Client: The target is a DUF4160 domain-containing protein from Aquirufa, possibly a single domain of it: MPEICRFYGLTIYMFFNDHLPPHFKVKFAEFEANIKILDGSILTGNLPKNKLKLVQAWAEIHTFELITMWDSKIFHSIKPLQ

My starting nanobody, numbered sequentially along the chain, is: QVQLQESGGGLVQAGGSLRLSCAASGRDFIIFSFGWFRQAPGKEREFVAAIKVYEGTTKYVDSVKGRFTISRDNSKNTVYLEMNSLKPEDTAVYYCGASRRYGRPIDEPGEYSYWGQGTQVTVSS

This is the structural model for those sequences.
């Protein structure tokens, strides 16, 4: 499972899955969630509220790169939230 | 930042057709939703049609269903509104709006952060 980013205790993965809309997976401690790329909503799972806000900010900055990566299925690292 | 430029408005007889265009600047076209809104004198701006570019999902106000068609051309960064069977009630300034917020109502003007200057459509009886 390709890791594409890591910051603030969050680890972010992307792999193609045709059962869900374009998304990425996030792990933080015992929590995990699938996050919709285009709007930042939780598709499955959960995260603490403060960590979800960080993920959503990061995803908003990188939405174009995330959706392009999903479409190409060529996964690579994305710059972490600074 | 995205800049929007509407075109294609004009004067047309009832029953006629027009095609409006909304040209968008910027590389991020596919992650936006676009909406057409219209405003007649003395009235509030009202929703006409919208499209989520990536998904292709559309929504129309009931009064234009079957007469108007929203579409996009990703290669030209352009959204279109094809208006057929035009009625005098369709007379208004038509505005194009853009939003990055897919999870919000696409028929609400407050959800749109970027707007064009508008193009006048006048339908004579």
């Amino acid at each position: 499972m390709p890791e594409i980013c890591r910051f603030y205790g969050l680890t972010i993965y992307m792999f193609f899955n045709d059962h869900l809309p374009p998304h990425f997976k996030v792990k933080f401690a015992e929590f995990e969630a699938n996050i919709k790329i285009l709007d930042g909503s939780i598709l499955t799972g959960n995260l603490p509220k403060n960590k979800l806000k960080l993920v959503q900010a990061w995803a908003e900055i990188h939405t174009f790169e995330l959706i392009t990566m999903w479409d190409s299925k060529i996964f690579h690292s994305i710059k972490p939230l600074q | 930042q995205v800049q929007l430029q509407e075109s294609g408005g004009g004067l047309v007889q009832a029953g006629g057709s027009l095609r409006l265009s909304c040209a968008a600047s910027g590389r991020d076209f596919i992650i936006f939703s676009f909406g057409w809104f219209r405003q007649a004198p003395g009235k509030e701006r009202e929703f006409v049609a919208a499209i989520k570019v990536y998904e292709g999902t559309t929504k129309y106000v009931d009064s234009v269903k079957g007469r108007f068609t929203i579409s996009r051309d990703n290669s030209k960064n352009t959204v279109y509104l094809e208006m057929n069977s035009l009625k005098p009630e369709d007379t208004a300034v038509y505005y194009c709006g853009a939003s990055r917020r897919y999870g919000r109502p696409i028929d609400e003007p407050g959800e749109y952060s970027y707007w064009g200057q508008g193009t006048q459509v006048t339908v004579s009886s």

What does the site look like?

Consultant: On the target, a helical stretch carrying E60, T63, F64, I67 and D71 lies beside strand residue K36 and loop residues P22, L38 and D39. All three nanobody CDRs reach it. The structures and outcomes here are model predictions, with no experiment behind them. Each variant is compared with the parent sequence, the best design up to that point.

Client: Binder E55, in CDR2, forms a salt bridge with target K36. What does E55Q do?

Consultant: It scores below the parent sequence. Glutamine rests against target L38, but the salt bridge is gone. Since the size hardly changes, the negative charge is probably what counts.

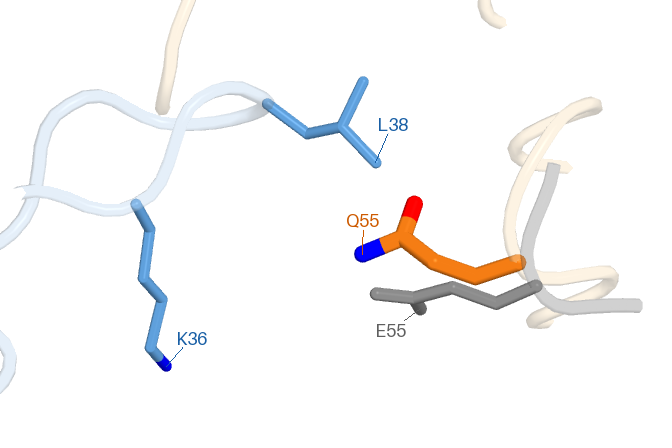
E55Q near target K36 and L38, with the old side chain gray, the new one orange and target residues blue. The close-ups each come from a single predicted structure, whose polar contacts are dashed; only those that persist from model to model count as bonds in the text.

Client: And I31L/G103N? I31 in CDR1 packs against target T63 and F64, while G103 in CDR3 grazes target D39.

Consultant: This variant also scores below the parent. Leucine keeps the same partners, and asparagine hydrogen-bonds to D39. However, binder E55 loses its salt bridge and binder R100 its hydrogen bond to the target E60 backbone, which may outweigh the gain.

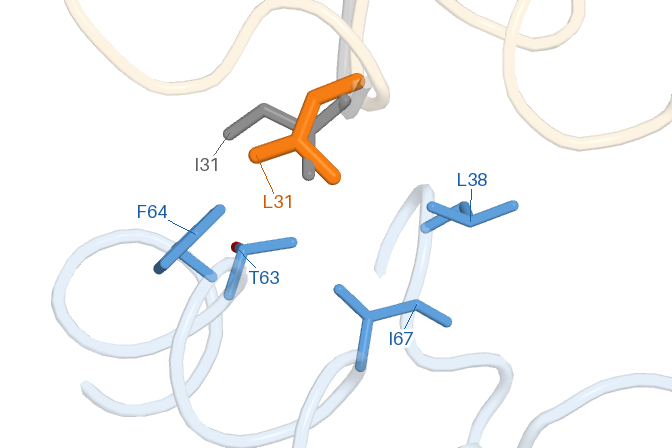
I31L with target L38, T63, F64 and I67.

Client: What about D28N/R100N? Binder D28 lies against target F64, and R100 makes that backbone bond to E60.

Consultant: The pair scores far below the parent, with no reliable binding pose. Losing CDR1's acid or the arginine's long reach could be responsible, but I can't separate them.

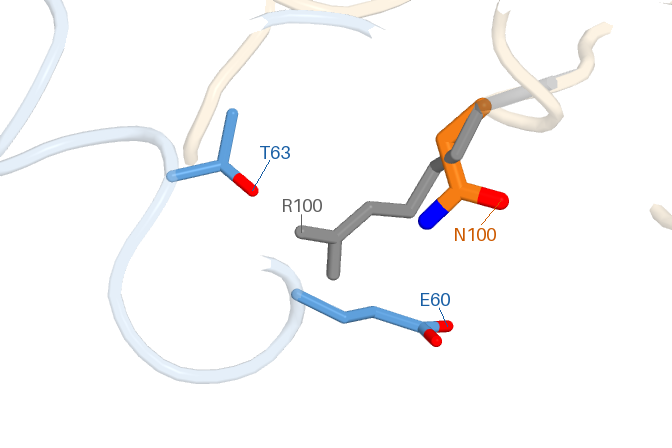
R100N overlaid on the parent's pose, near target E60 and T63.

Client: Take I30S/E55M/Y102V. Binder I30 touches target F64 and I67, E55 pairs with K36, and Y102 covers target L38 and D39.

Consultant: That scores far below the parent, and the model cannot place it confidently. Two large side chains shrink and a charge disappears, plausibly weakening the predicted hold of every CDR at once.

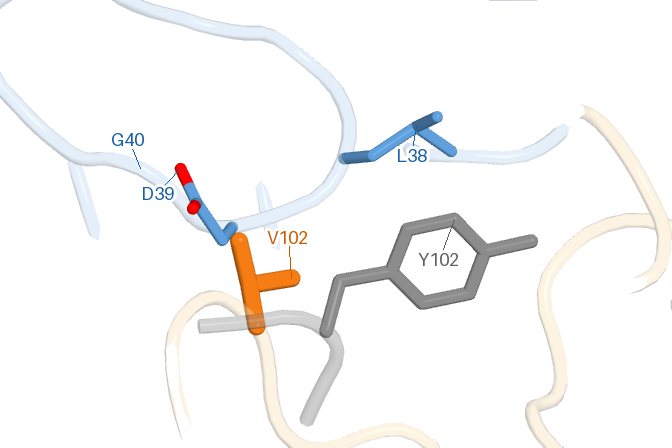
Y102V overlaid on the parent's pose, near target L38, D39 and G40.

Client: How does D28E/R101K fare? D28 contacts target F64, and binder R101 has no stable partner.

Consultant: It scores above the parent and becomes the new parent sequence. Glutamate still meets F64, lysine brushes target E60, and binder R100 loses its backbone bond. Both substitutions preserve charge, and the contacts don't reveal which helps.

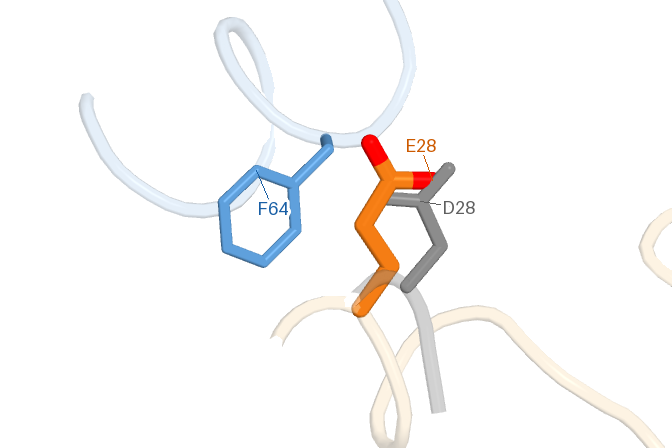
D28E beside target F64.

Client: Binder T57, in CDR2, makes no lasting target contact. What happens with T57I?

Consultant: It scores about level with the parent, so it isn't kept. Isoleucine stays off the target too. Binder R100 regains its bond to target E60, which apparently matters little by itself.

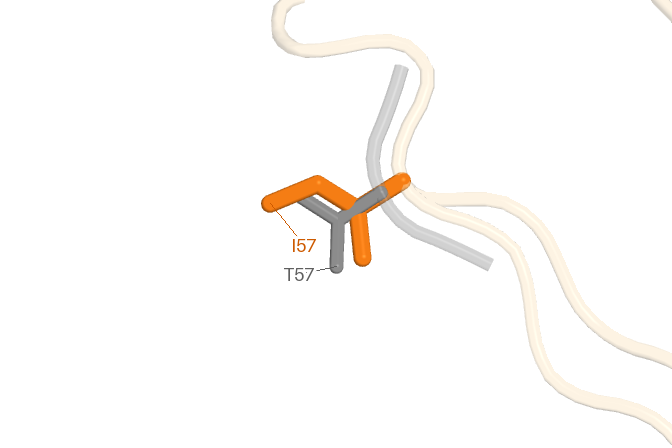
T57I, with no target residue close enough to show.

Client: And R27L/I30V? Binder R27 skims target F64, while I30 sits against F64 and I67.

Consultant: The result is below the parent. Leucine makes no persistent contact, and the shorter valine keeps F64 but misses I67. Binder R100 recovers its bond, and Y102 adds contacts with target I37 and G40, yet these don't compensate. Thinner CDR1 packing on the helix may be the cost.

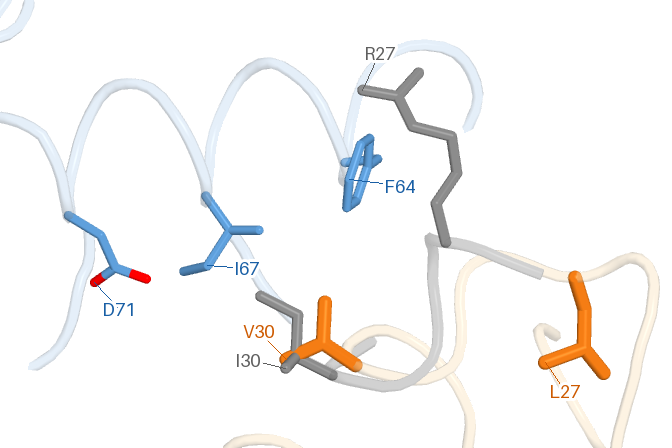
I30V and R27L near target F64, I67 and D71.

Client: Consider E28D/I31T/G103E. Binder E28 meets target F64, I31 meets T63 and F64, and G103 lightly touches D39.

Consultant: This one scores far below the parent. Aspartate retains F64, but threonine holds only T63. The new glutamate forms a salt bridge with target K36 while crowding the likewise negative D39, and binder E55 leaves target L38. Charge repulsion and lost hydrophobic packing are both plausible causes.

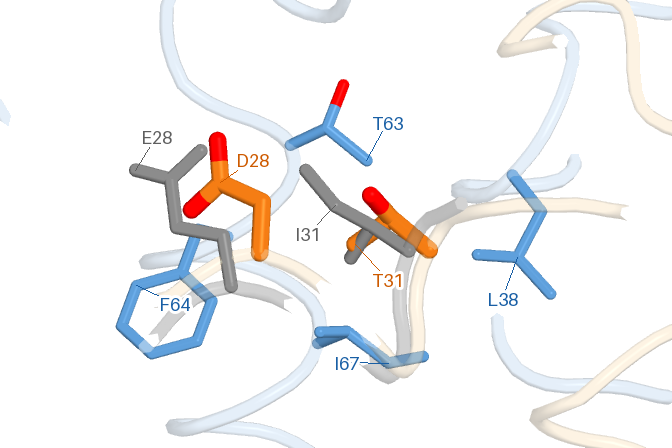
I31T and E28D with target L38, T63, F64 and I67.

Client: What of E28D/I30M/E55D? E28 touches target F64, I30 touches F64 and I67, and E55 engages K36 and L38.

Consultant: Despite preserving every charge, it scores far below the parent and yields no dependable pose. The shorter acid at 55 may struggle to reach K36, or flexible methionine may fit worse than branched isoleucine. Neither substitution is isolated.

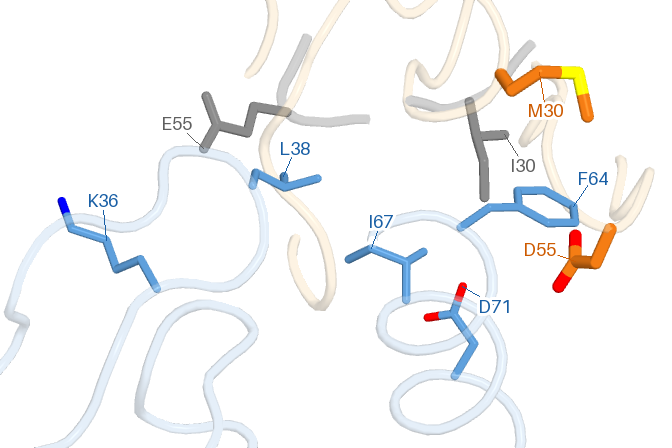
I30M and E55D with target K36, L38, F64, I67 and D71.

Client: Binder Y54, in CDR2, nestles against target P22, L38, I67 and D71, and hydrogen-bonds to D71. What does Y54V do?

Consultant: That substitution alone scores far below the parent, leaving the pose uncertain. Valine is hydrophobic, but probably too short to span this patch, and it has no hydroxyl to offer D71.

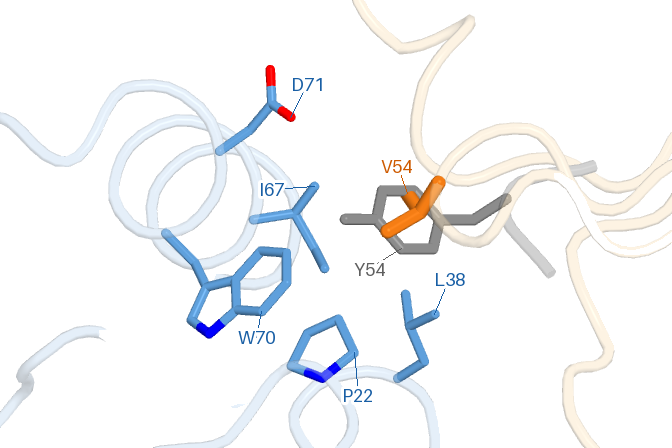
Y54V with target P22, L38, I67, W70 and D71.

Client: How about T57I/S99N/P109E? None of these binder residues contacts the target consistently.

Consultant: Together they score above the parent, and all are carried forward. The new side chains also stay off the target, but binder R100 bonds to the E60 backbone again, while Y102 bonds to the target I37 backbone and packs against G40. Since T57I alone is neutral, the CDR3 substitutions may help by reshaping that loop.

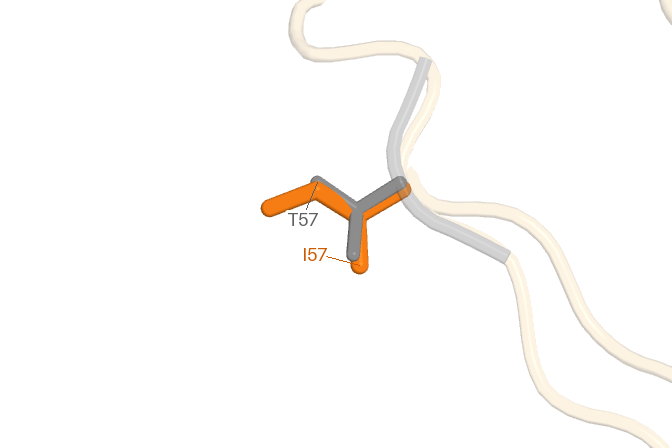
T57I, with no target residue within drawing range.

Client: And Y54G, replacing the tyrosine that contacts target P22, L38, I67 and D71?

Consultant: It scores far below the new parent, without a trustworthy pose. Glycine removes the ring and hydroxyl entirely, presumably leaving the patch unfilled and the loop more flexible.

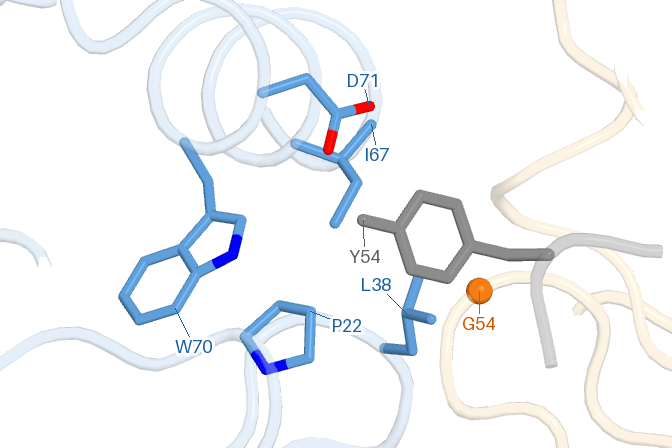
Y54G with target P22, L38, I67, W70 and D71.

Client: Binder E111, in CDR3, has no regular target partner. What comes of E111G?

Consultant: The variant scores above the parent and replaces it. Glycine makes no steady contact either, and binder Y102 gives up a hydrogen bond to the target E60 backbone, so the contacts don't explain the gain. Extra loop freedom or the removal of a negative charge might.

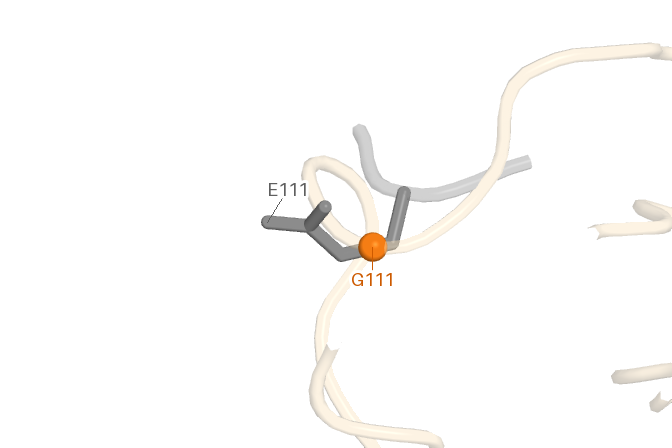
E111G, with no target residue near enough to draw.

Client: What about E28N/R104K? Binder E28 leans on target F64, and R104 has no stable contact.

Consultant: It scores below the parent. Asparagine still touches F64, and lysine stays clear of the target. Losing the acid at 28 may matter, though R104K could contribute.

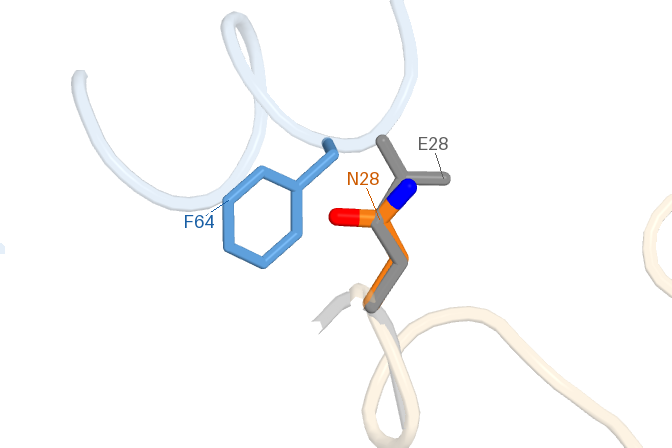
E28N beside target F64.

Client: And E28L alone, at that same contact with F64?

Consultant: Leucine scores far below the parent. It still packs against F64, but the backbone of binder Y102 loses its hydrogen bond to target E60. An aromatic neighbor evidently doesn't guarantee that a hydrophobic residue suits the position. The acid may help organize the binder's loops, although the contacts don't establish that.

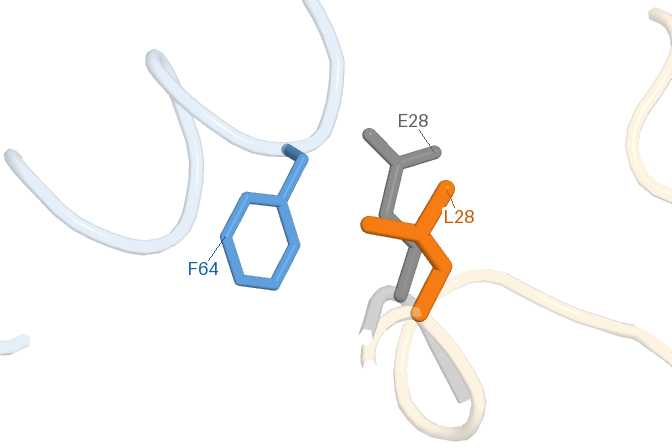
E28L beside target F64.

Client: Take R27I/Y54H/K101H. Binder R27 grazes target F64, Y54 spans P22, L38, I67 and D71, and K101 brushes E60.

Consultant: The combination scores far below the parent. Isoleucine has no steady contact, and H101 just reaches target L38. H54 keeps the D71 bond but loses P22. Binder R100 gains a bond to target T63, while Y102 loses its packing on target Q56 and its bonds to A59 and E60. The smaller ring at 54 and the loosened Y102 could both contribute.

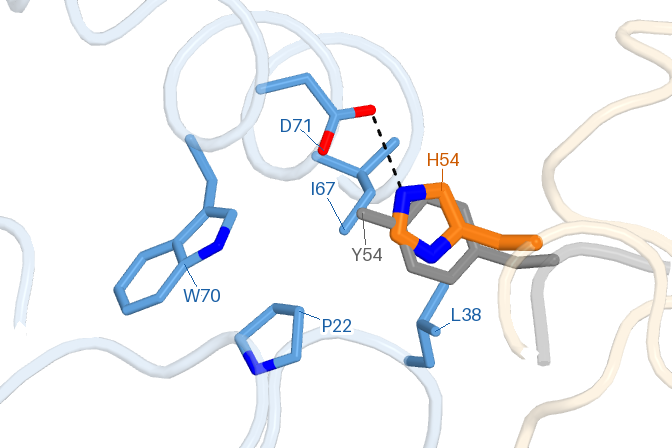
Y54H with target P22, L38, I67, W70 and D71.

Client: And Y54L/Y102M? Y54 fills its patch beside target D71. Y102 now packs against target L38, D39, G40, Q56, A59 and E60, with hydrogen bonds to I37, A59, E60 and T63.

Consultant: It scores far below the parent, and no convincing pose emerges. Both replacements are hydrophobic, but neither has a flat ring or hydroxyl, which probably matters. Given the other results at 54, Y54L alone might suffice.

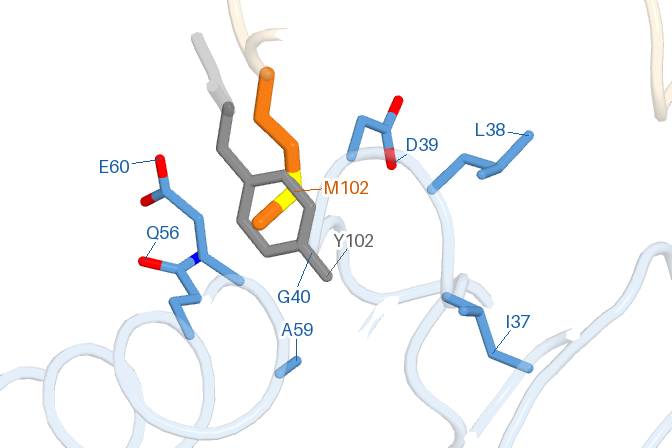
Y102M with target I37, L38, D39, G40, Q56, A59 and E60.

Client: Which design comes out best overall?

Consultant: The one carrying D28E/T57I/S99N/R101K/P109E/E111G. It scores far above the start, with a confidently predicted interface: QVQLQESGGGLVQAGGSLRLSCAASGREFIIFSFGWFRQAPGKEREFVAAIKVYEGITKYVDSVKGRFTISRDNSKNTVYLEMNSLKPEDTAVYYCGANRKYGRPIDEEGGYSYWGQGTQVTVSS

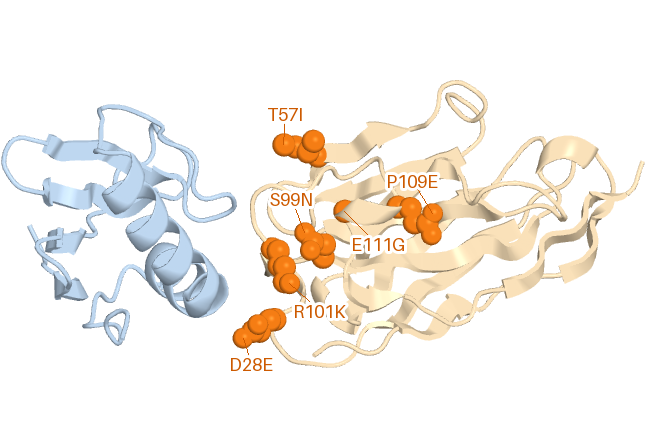
The final complex, with the target pale blue, the binder pale orange and side chains that differ from the start as orange spheres.

Client: So what does this target want from a binder?

Consultant: The predictions favor two tyrosines that combine broad packing with hydrogen bonding. Binder Y54 fills the patch beside target D71, and Y102 lies between the target's I37–G40 loop and its helix. The evidence is firmer for Y54, because Y102 is never changed alone.

They also favor glutamate at binder position 55 to pair with target K36, and glutamate at 28 beside target F64. Isoleucines at 30 and 31 cover the helix around F64, and R100 reaches the E60 backbone, though support for these comes from combined substitutions.

The modelled results argue against shrinking the tyrosines, neutralizing E55 or putting leucine at 28, and less directly against an acid next to target D39. The gains come from conservative substitutions and changes at CDR3 positions that make little or no target contact, so the predictions favor keeping the main contacts while tuning the loop around them.